# Reshaping a minibinder's interface with a DUF551 protein

The starting design was an 82-residue minibinder that had no reliably predicted position on its target, a DUF551 domain-containing protein from Enterobacteriaceae. All structures and outcomes described here were computed, and none was measured in an experiment.

Target sequence: MVQEMIMEWVKCSERMPEIRKTVIGWNGYGVRQCVYTRNDYAKTQKGREPRFETVTWIWHGVTHWMPLPEPPTE

Starting design: GKEYDYDVSVIKDGNNLVARLERIDEDSIDSKAPLVVDFSKKDIEKAERKIKEFGKKQGKMSEKDIEELIENFEKQVKDLLN

In silico complex, binder last:
């Protein structure tokens, strides 16, 4: 059985990752690991909207994401 | 504009936590967070004091709003440590 592995970007316009899921993101300028998450304690509806975050800040402009690659099999 | 209003977001970074204040406004901004505090479990109270001090001085927040901000900070820290 031949297994074809194609790593493809998922458009945010088509579907978003699961909440609190770590993914690889693309914002037009760089590729970074990030998390798609929500601040459930934010005071405003805008602040509670899901967003991509890096470790230090909200990462704006993400248009594509993909799952993290699986670790090596060895 | 009168007083500024803020939210706090806390996330895990390895063995440390990072608390970020976010100014609440309608414009989406890529500017730096007005306060970022990187701290360990041992320094939660120190991080809390930094947030309170910011709220009083630079943030110009009311005492009630500061108390609410700190409650949210504490809840997020508790959730991350469970």
């Amino acid at each position: 059985m031949v297994q074809e592995m194609i790593m493809e970007w998922v458009k945010c316009s088509e579907r978003m990752p699961e909440i609190r899921k770590t993914v690889i993101g693309w914002n037009g300028y760089g590729v970074r690991q990030c998390v798609y998450t929500r601040n459930d304690y934010a005071k405003t509806q805008k602040g509670r909207e899901p967003r991509f975050e890096t470790v230090t800040w909200i990462w704006h402009g993400v248009t594509h994401w993909m799952p993290l690659p699986e670790p090596p099999t060895e | 504009g009168k007083e500024y209003d803020y939210d706090v977001s806390v996330i895990k970074d390895g063995n440390n936590l990072v608390a970020r204040l976010e100014r609440i406004d309608e414009d989406s901004i890529d500017s730096k967070a007005p306060l970022v505090v990187d701290f360990s479990k041992k320094d939660i109270e120190k991080a809390e004091r930094k947030i309170k001090e910011f709220g009083k001085k630079q943030g110009k927040m009311s005492e009630k709003d500061i108390e609410e901000l700190i409650e949210n900070f504490e809840k997020q820290v508790k959730d991350l440590l469970n």

Each mutant was made from, and compared with, the best design so far, called the working design.

## The binder's loops and strands

The first mutant, D27N, removed a negative charge from a binder loop. With the binder's placement uncertain, Asp27 had no assignable target partners. The mutant was predicted to match the working design and was not kept; its placement was still unresolved.

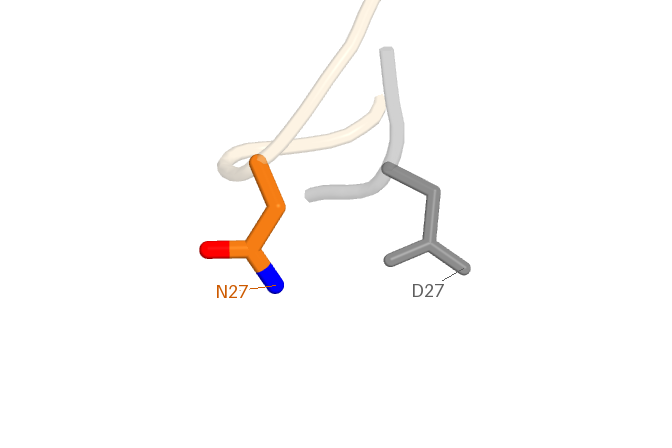
D27N, with the old binder overlaid on the new pose, the old side chain gray and the new one orange; target residues, blue in close-ups, are too distant to appear. Only one of the repeated predictions is pictured each time, with dashes for its possible hydrogen bonds; some don't hold up in repeat predictions, and the text doesn't count them.

Y6L exchanged the aromatic Tyr6 of binder strand 1, also without known partners, for leucine. The predicted outcome was no real change in binding, and no definite pose emerged.

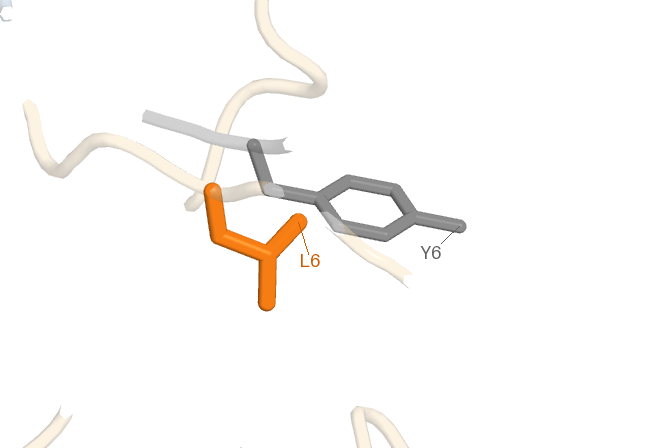
Y6L, with no target residue near enough to draw.

E26K reversed the charge of the binder's loop residue Glu26, whose contacts were likewise undefined. Predicted affinity was essentially unaltered, and the binder still lacked a settled position.

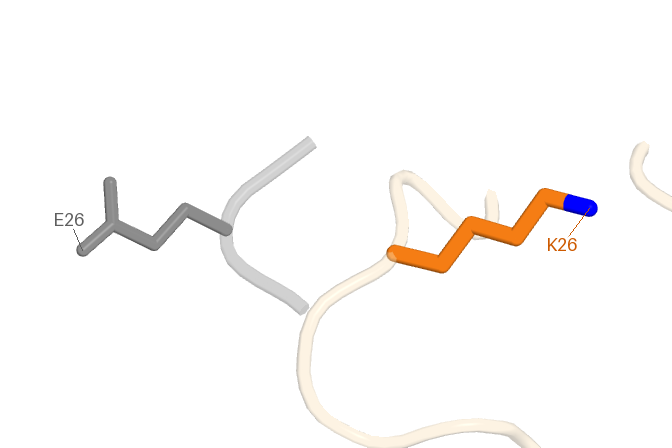
E26K, with the old binder overlaid on the new pose and no target residue in range.

R20Y put tyrosine in place of Arg20 on binder strand 2, which had no established partners. The computed verdict was detrimental. The mutant could not be placed reliably either, so no contact explained the loss.

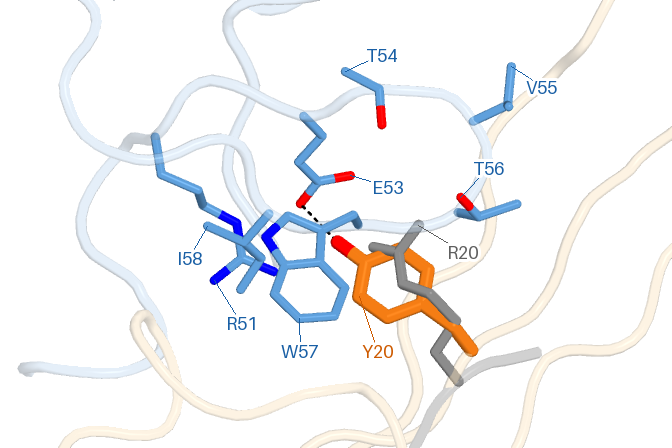
R20Y beside target Arg51 and the stretch from Glu53 to Ile58.

I29V shortened the binder's loop residue Ile29, whose contacts were unknown. In the prediction it stood level with the working design. Val29 made no consistent contact with the target, and isoleucine stayed.

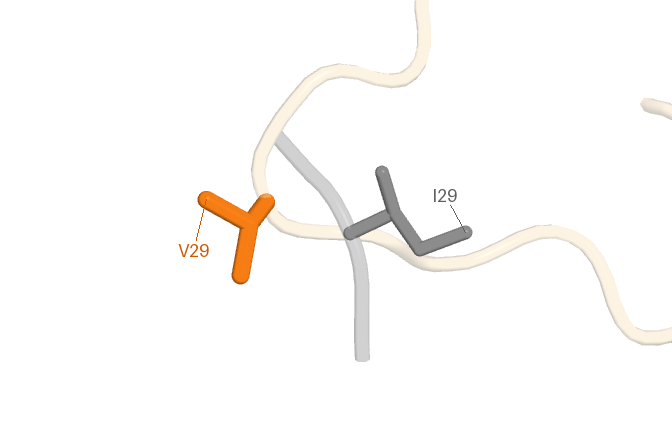
I29V, with no target residue close enough to show.

V18I enlarged Val18 on binder strand 2, another residue without a defined partner. The modelled outcome was no appreciable change in binding. Ile18 only grazed target Val55, perhaps too lightly to matter, and valine stayed.

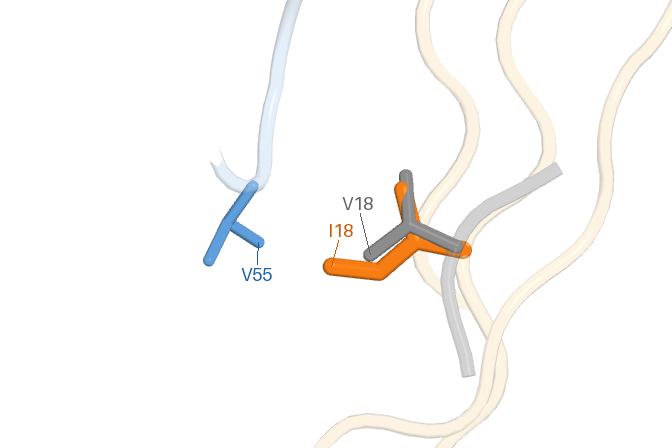
V18I beside target Val55.

L21R replaced the hydrophobic Leu21 of the same strand, also without assigned contacts, with charged arginine. Expected affinity remained about the same, and the pose remained uncertain.

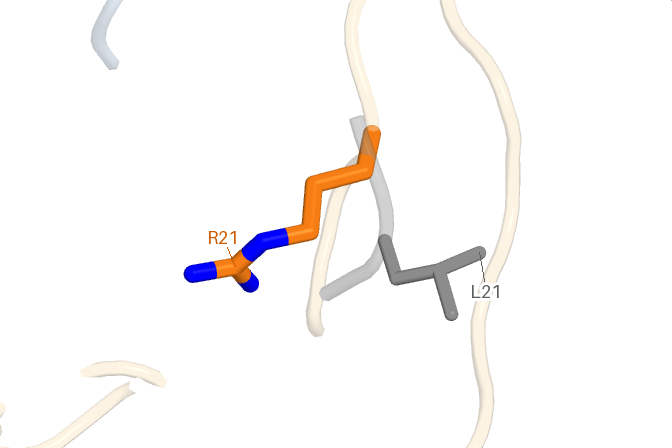
L21R, with no target residue within drawing distance.

## The binder's second helix

N72I swapped the polar Asn72 of binder helix 2, as yet without known partners, for isoleucine. The prediction judged it inconsequential. Added hydrophobic surface here did not settle the binder on the target.

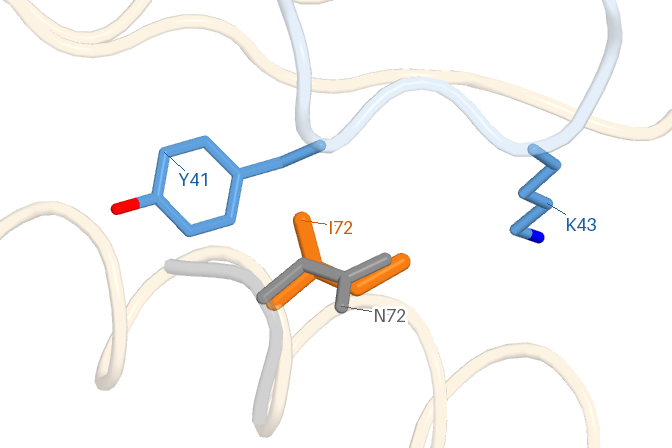
N72I near target Tyr41 and Lys43.

Q76R introduced a positive charge a helical turn further on, at binder Gln76, whose contacts were undefined. It was predicted to underperform the working design, which was still the starting sequence. Without a dependable pose, the cause was unclear.

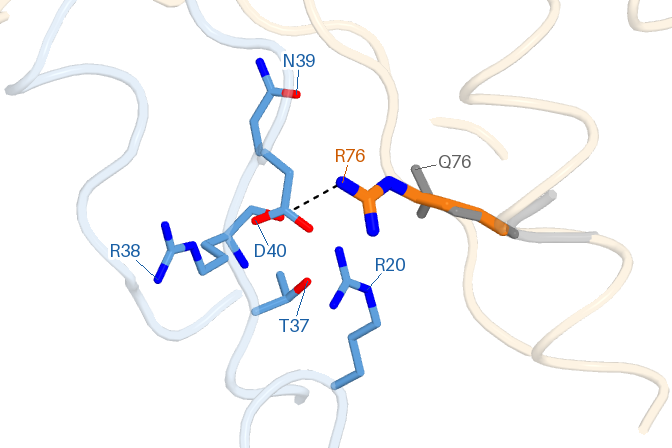
Q76R, with the old binder overlaid on the new pose, near target Arg20, Arg38, Asn39 and Asp40.

Q76F replaced the same glutamine with phenylalanine. The outcome was a large gain in predicted binding, and this mutant became the working design. The binder now took a defined position, with Phe76 resting against target Asn39 and Tyr41. A flat, uncharged ring can cover both an amide and another aromatic ring, so it plausibly anchored this target loop in a way that flexible, polar glutamine and arginine could not.

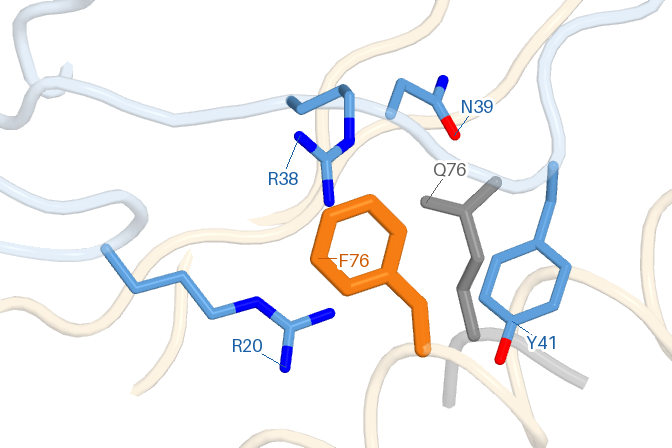
Q76F with target Arg20, Arg38, Asn39 and Tyr41.

## The binder's sheet and its adjoining loop

E22H altered Glu22 on binder strand 2, which formed a salt bridge with target Arg51 and lay against target Trp57. Predicted affinity improved, and the substitution was carried forward. His22 kept the Trp57 contact but gave up the salt bridge. A ring may have suited the tryptophan better than a carboxylate did, and exposed salt bridges often contribute little because water competes for both charges.

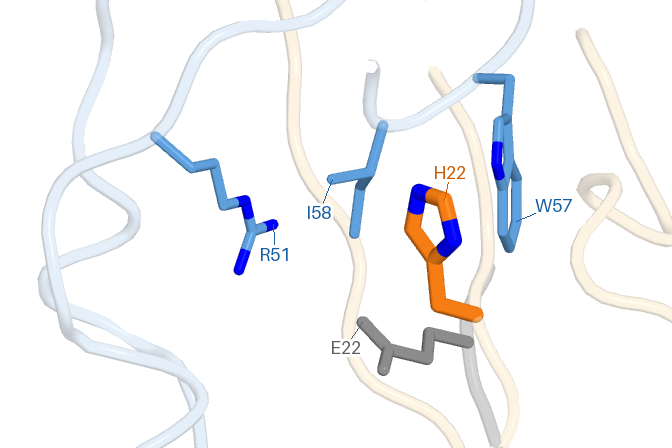
E22H with target Arg51, Trp57 and Ile58.

D5I removed the charge of Asp5 on binder strand 1, which both touched target Lys43 and formed a salt bridge with it. The computed verdict was unfavorable, so Asp5 stayed. Ile5 still touched the lysine but could not pair with its charge. Elsewhere, binder Ile29 gained contact with target Lys46 and Ile58, and binder Ser31 gained a backbone hydrogen bond to Ile58. Binder His22, Ile24 and Leu80, however, parted from target Trp57, Lys43 and Arg20, respectively. The lost charge pair and packing probably outweighed the additions.

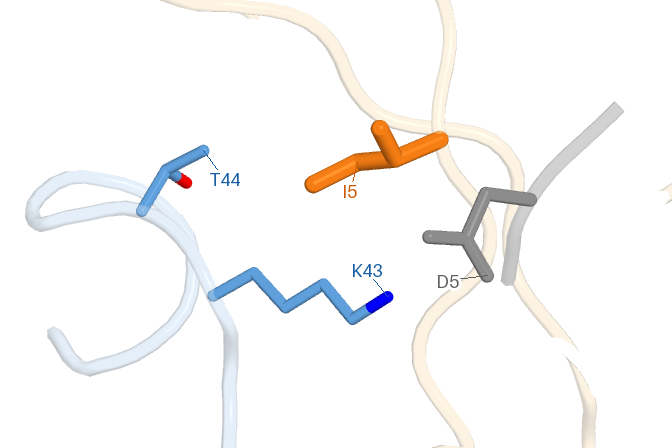
D5I beside target Lys43 and Thr44.

R20K kept the charge of binder Arg20, which now formed a salt bridge with target Glu53, hydrogen-bonded to the Thr54 backbone and lay against Val55 and Thr56. The mutant was predicted to outperform the working design and replaced it. Lys20 preserved those interactions and added packing against target Glu53 and Trp57, while binder Ile11 also reached Glu53. The slimmer lysine may have fitted this site more snugly. Tyrosine, tried before the pose was defined, would have lacked the charge that both basic residues offered.

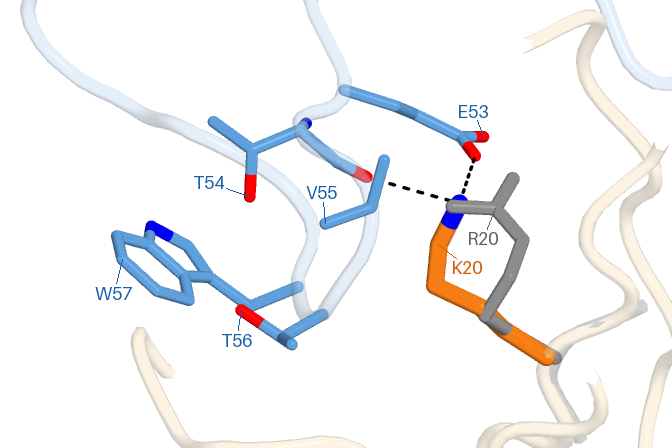
R20K along target Glu53, Thr54, Val55, Thr56 and Trp57.

E26D shortened the binder's loop residue Glu26, which had no persistent contact with the target. The outcome was a large loss of predicted binding, and glutamate was retained. Asp26 found no lasting partner either, but binder Lys20 lost its packing against target Glu53, and binder Ala33 lost its backbone hydrogen bond to target Thr56. Aspartate may have changed the loop's preferred shape, although the contacts at position 26 gave no explanation. E26K had perhaps been tolerated because there was then no settled interface to disturb.

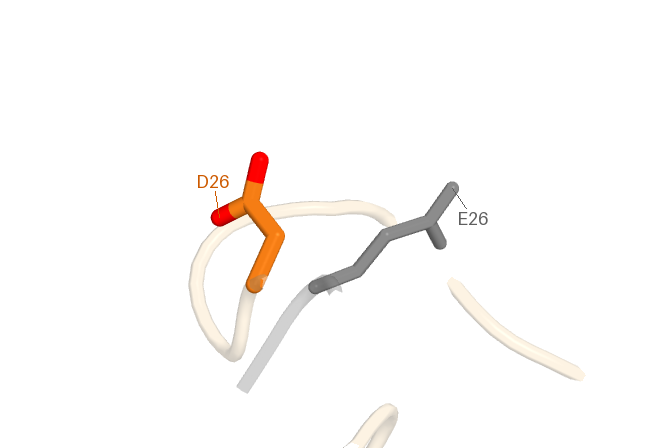
E26D, with no target residue near enough to appear.

V18N made binder Val18 polar where it rested against target Val55. Predicted affinity was compromised, and the mutant was dropped. Asn18 maintained the contact and added a hydrogen bond to the Val55 backbone, which probably did not repay the cost of stripping water from the amide. The earlier tolerance of isoleucine was also consistent with a nonpolar preference.

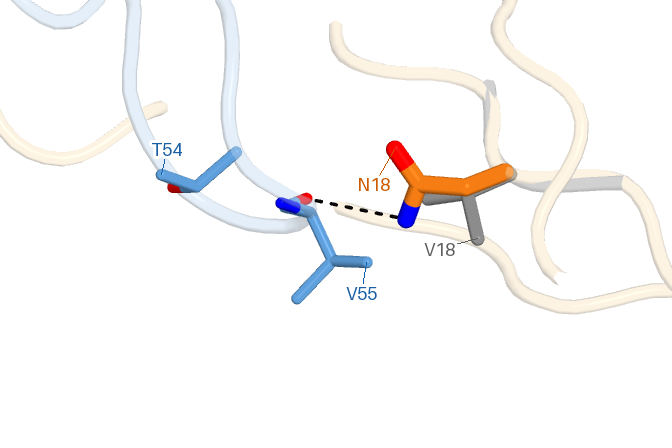
V18N beside target Thr54 and Val55.

## Around target Arg51 and Glu53

S9H enlarged Ser9 on binder strand 1, which hydrogen-bonded to target Glu53. The prediction judged it strongly detrimental, and serine stayed. The binder no longer had a dependable pose, suggesting that the imidazole ring could not fit where the small hydroxyl had.

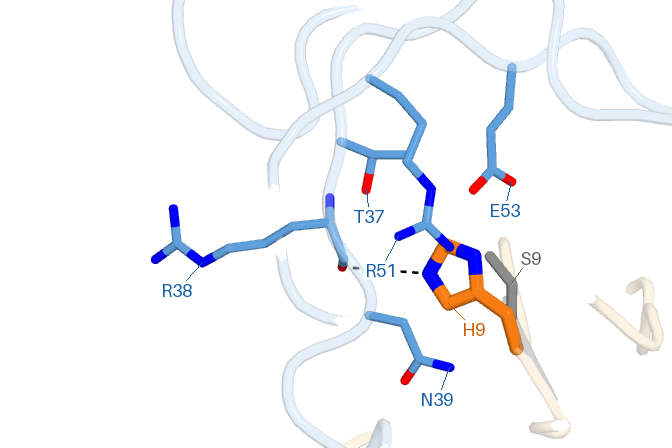
S9H with target Thr37, Arg38, Asn39, Arg51 and Glu53.

D7E lengthened binder Asp7, which touched target Ala42 and hydrogen-bonded to the Lys43 backbone. It roughly matched the working design in predicted binding and was not adopted. Glu7 kept the Ala42 contact and traded the hydrogen bond for a salt bridge with target Arg51. Binder Ile29 reached target Ile58 and binder Asn72 hydrogen-bonded to the target's Tyr41 backbone, while binder Lys20 lost its packing against Glu53. These gains and losses apparently cancelled.

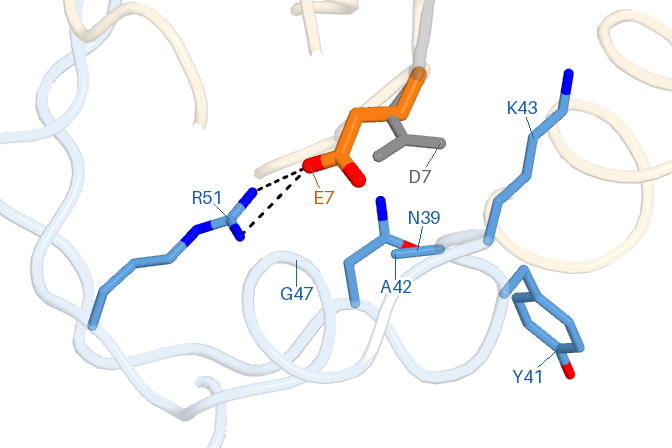
D7E near target Tyr41, Ala42, Lys43 and Arg51.

H22F revisited binder position 22, where histidine now lay against target Trp57 and Ile58. The predicted outcome was a gain in binding, and the substitution was kept. Phe22 held both contacts and extended to target Glu53, and binder Ile29 met Ile58. Binder Ile11 lost contact with target Glu53 and Val55, as binder Lys20 did with Trp57. The progression from glutamate through histidine to phenylalanine suggested that this patch rewarded a nonpolar ring more than a charge pair.

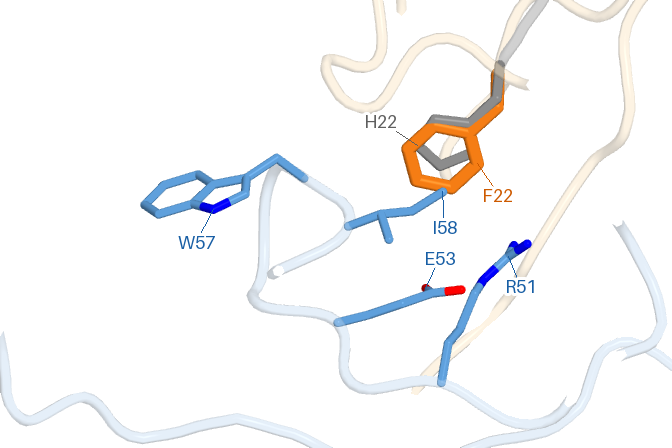
H22F with target Arg51, Glu53, Trp57 and Ile58.

## The interface as a whole

The best design overall carried R20K, E22F (by way of histidine) and Q76F. Its predicted binding was far better than that of the start, and its interface was modelled with confidence.

Final design: GKEYDYDVSVIKDGNNLVAKLFRIDEDSIDSKAPLVVDFSKKDIEKAERKIKEFGKKQGKMSEKDIEELIENFEKFVKDLLN

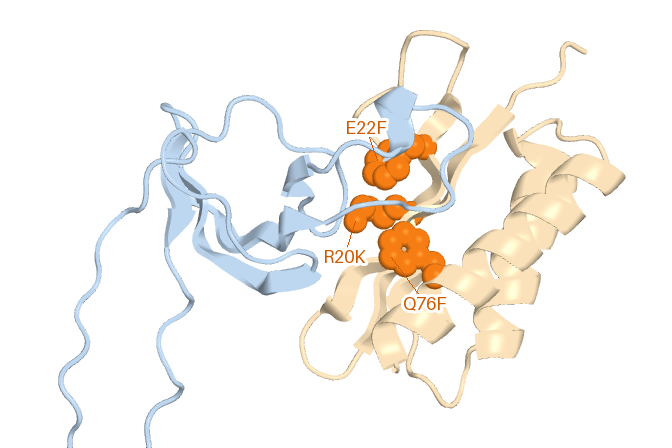
The final complex, with the target pale blue, the binder pale orange and the side chains that differ from the start as orange spheres.

The predictions favored aromatic side chains against the target's loops: phenylalanine at binder position 76 for target Asn39 and Tyr41, and at position 22 for target Trp57 and Ile58. At binder position 20 they favored a positive side chain facing target Glu53, with lysine preferred to arginine.

Around these anchors, they favored an acid at binder position 5 for target Lys43, a small hydrogen-bonding residue at position 9 for target Glu53, and a nonpolar residue at position 18 for target Val55. Position 7 accepted either acid. The binder's loop also joined the interface, with backbone hydrogen bonds from Ser31 to target Ile58 and from Ala33 to target Thr56.

The binder substitutions to avoid, by these predictions, were above all histidine at position 9 and aspartate at 26, followed by isoleucine at 5 and asparagine at 18. Tyrosine at 20 and arginine at 76 were also disfavored, though both were tried only before the binder had a defined pose.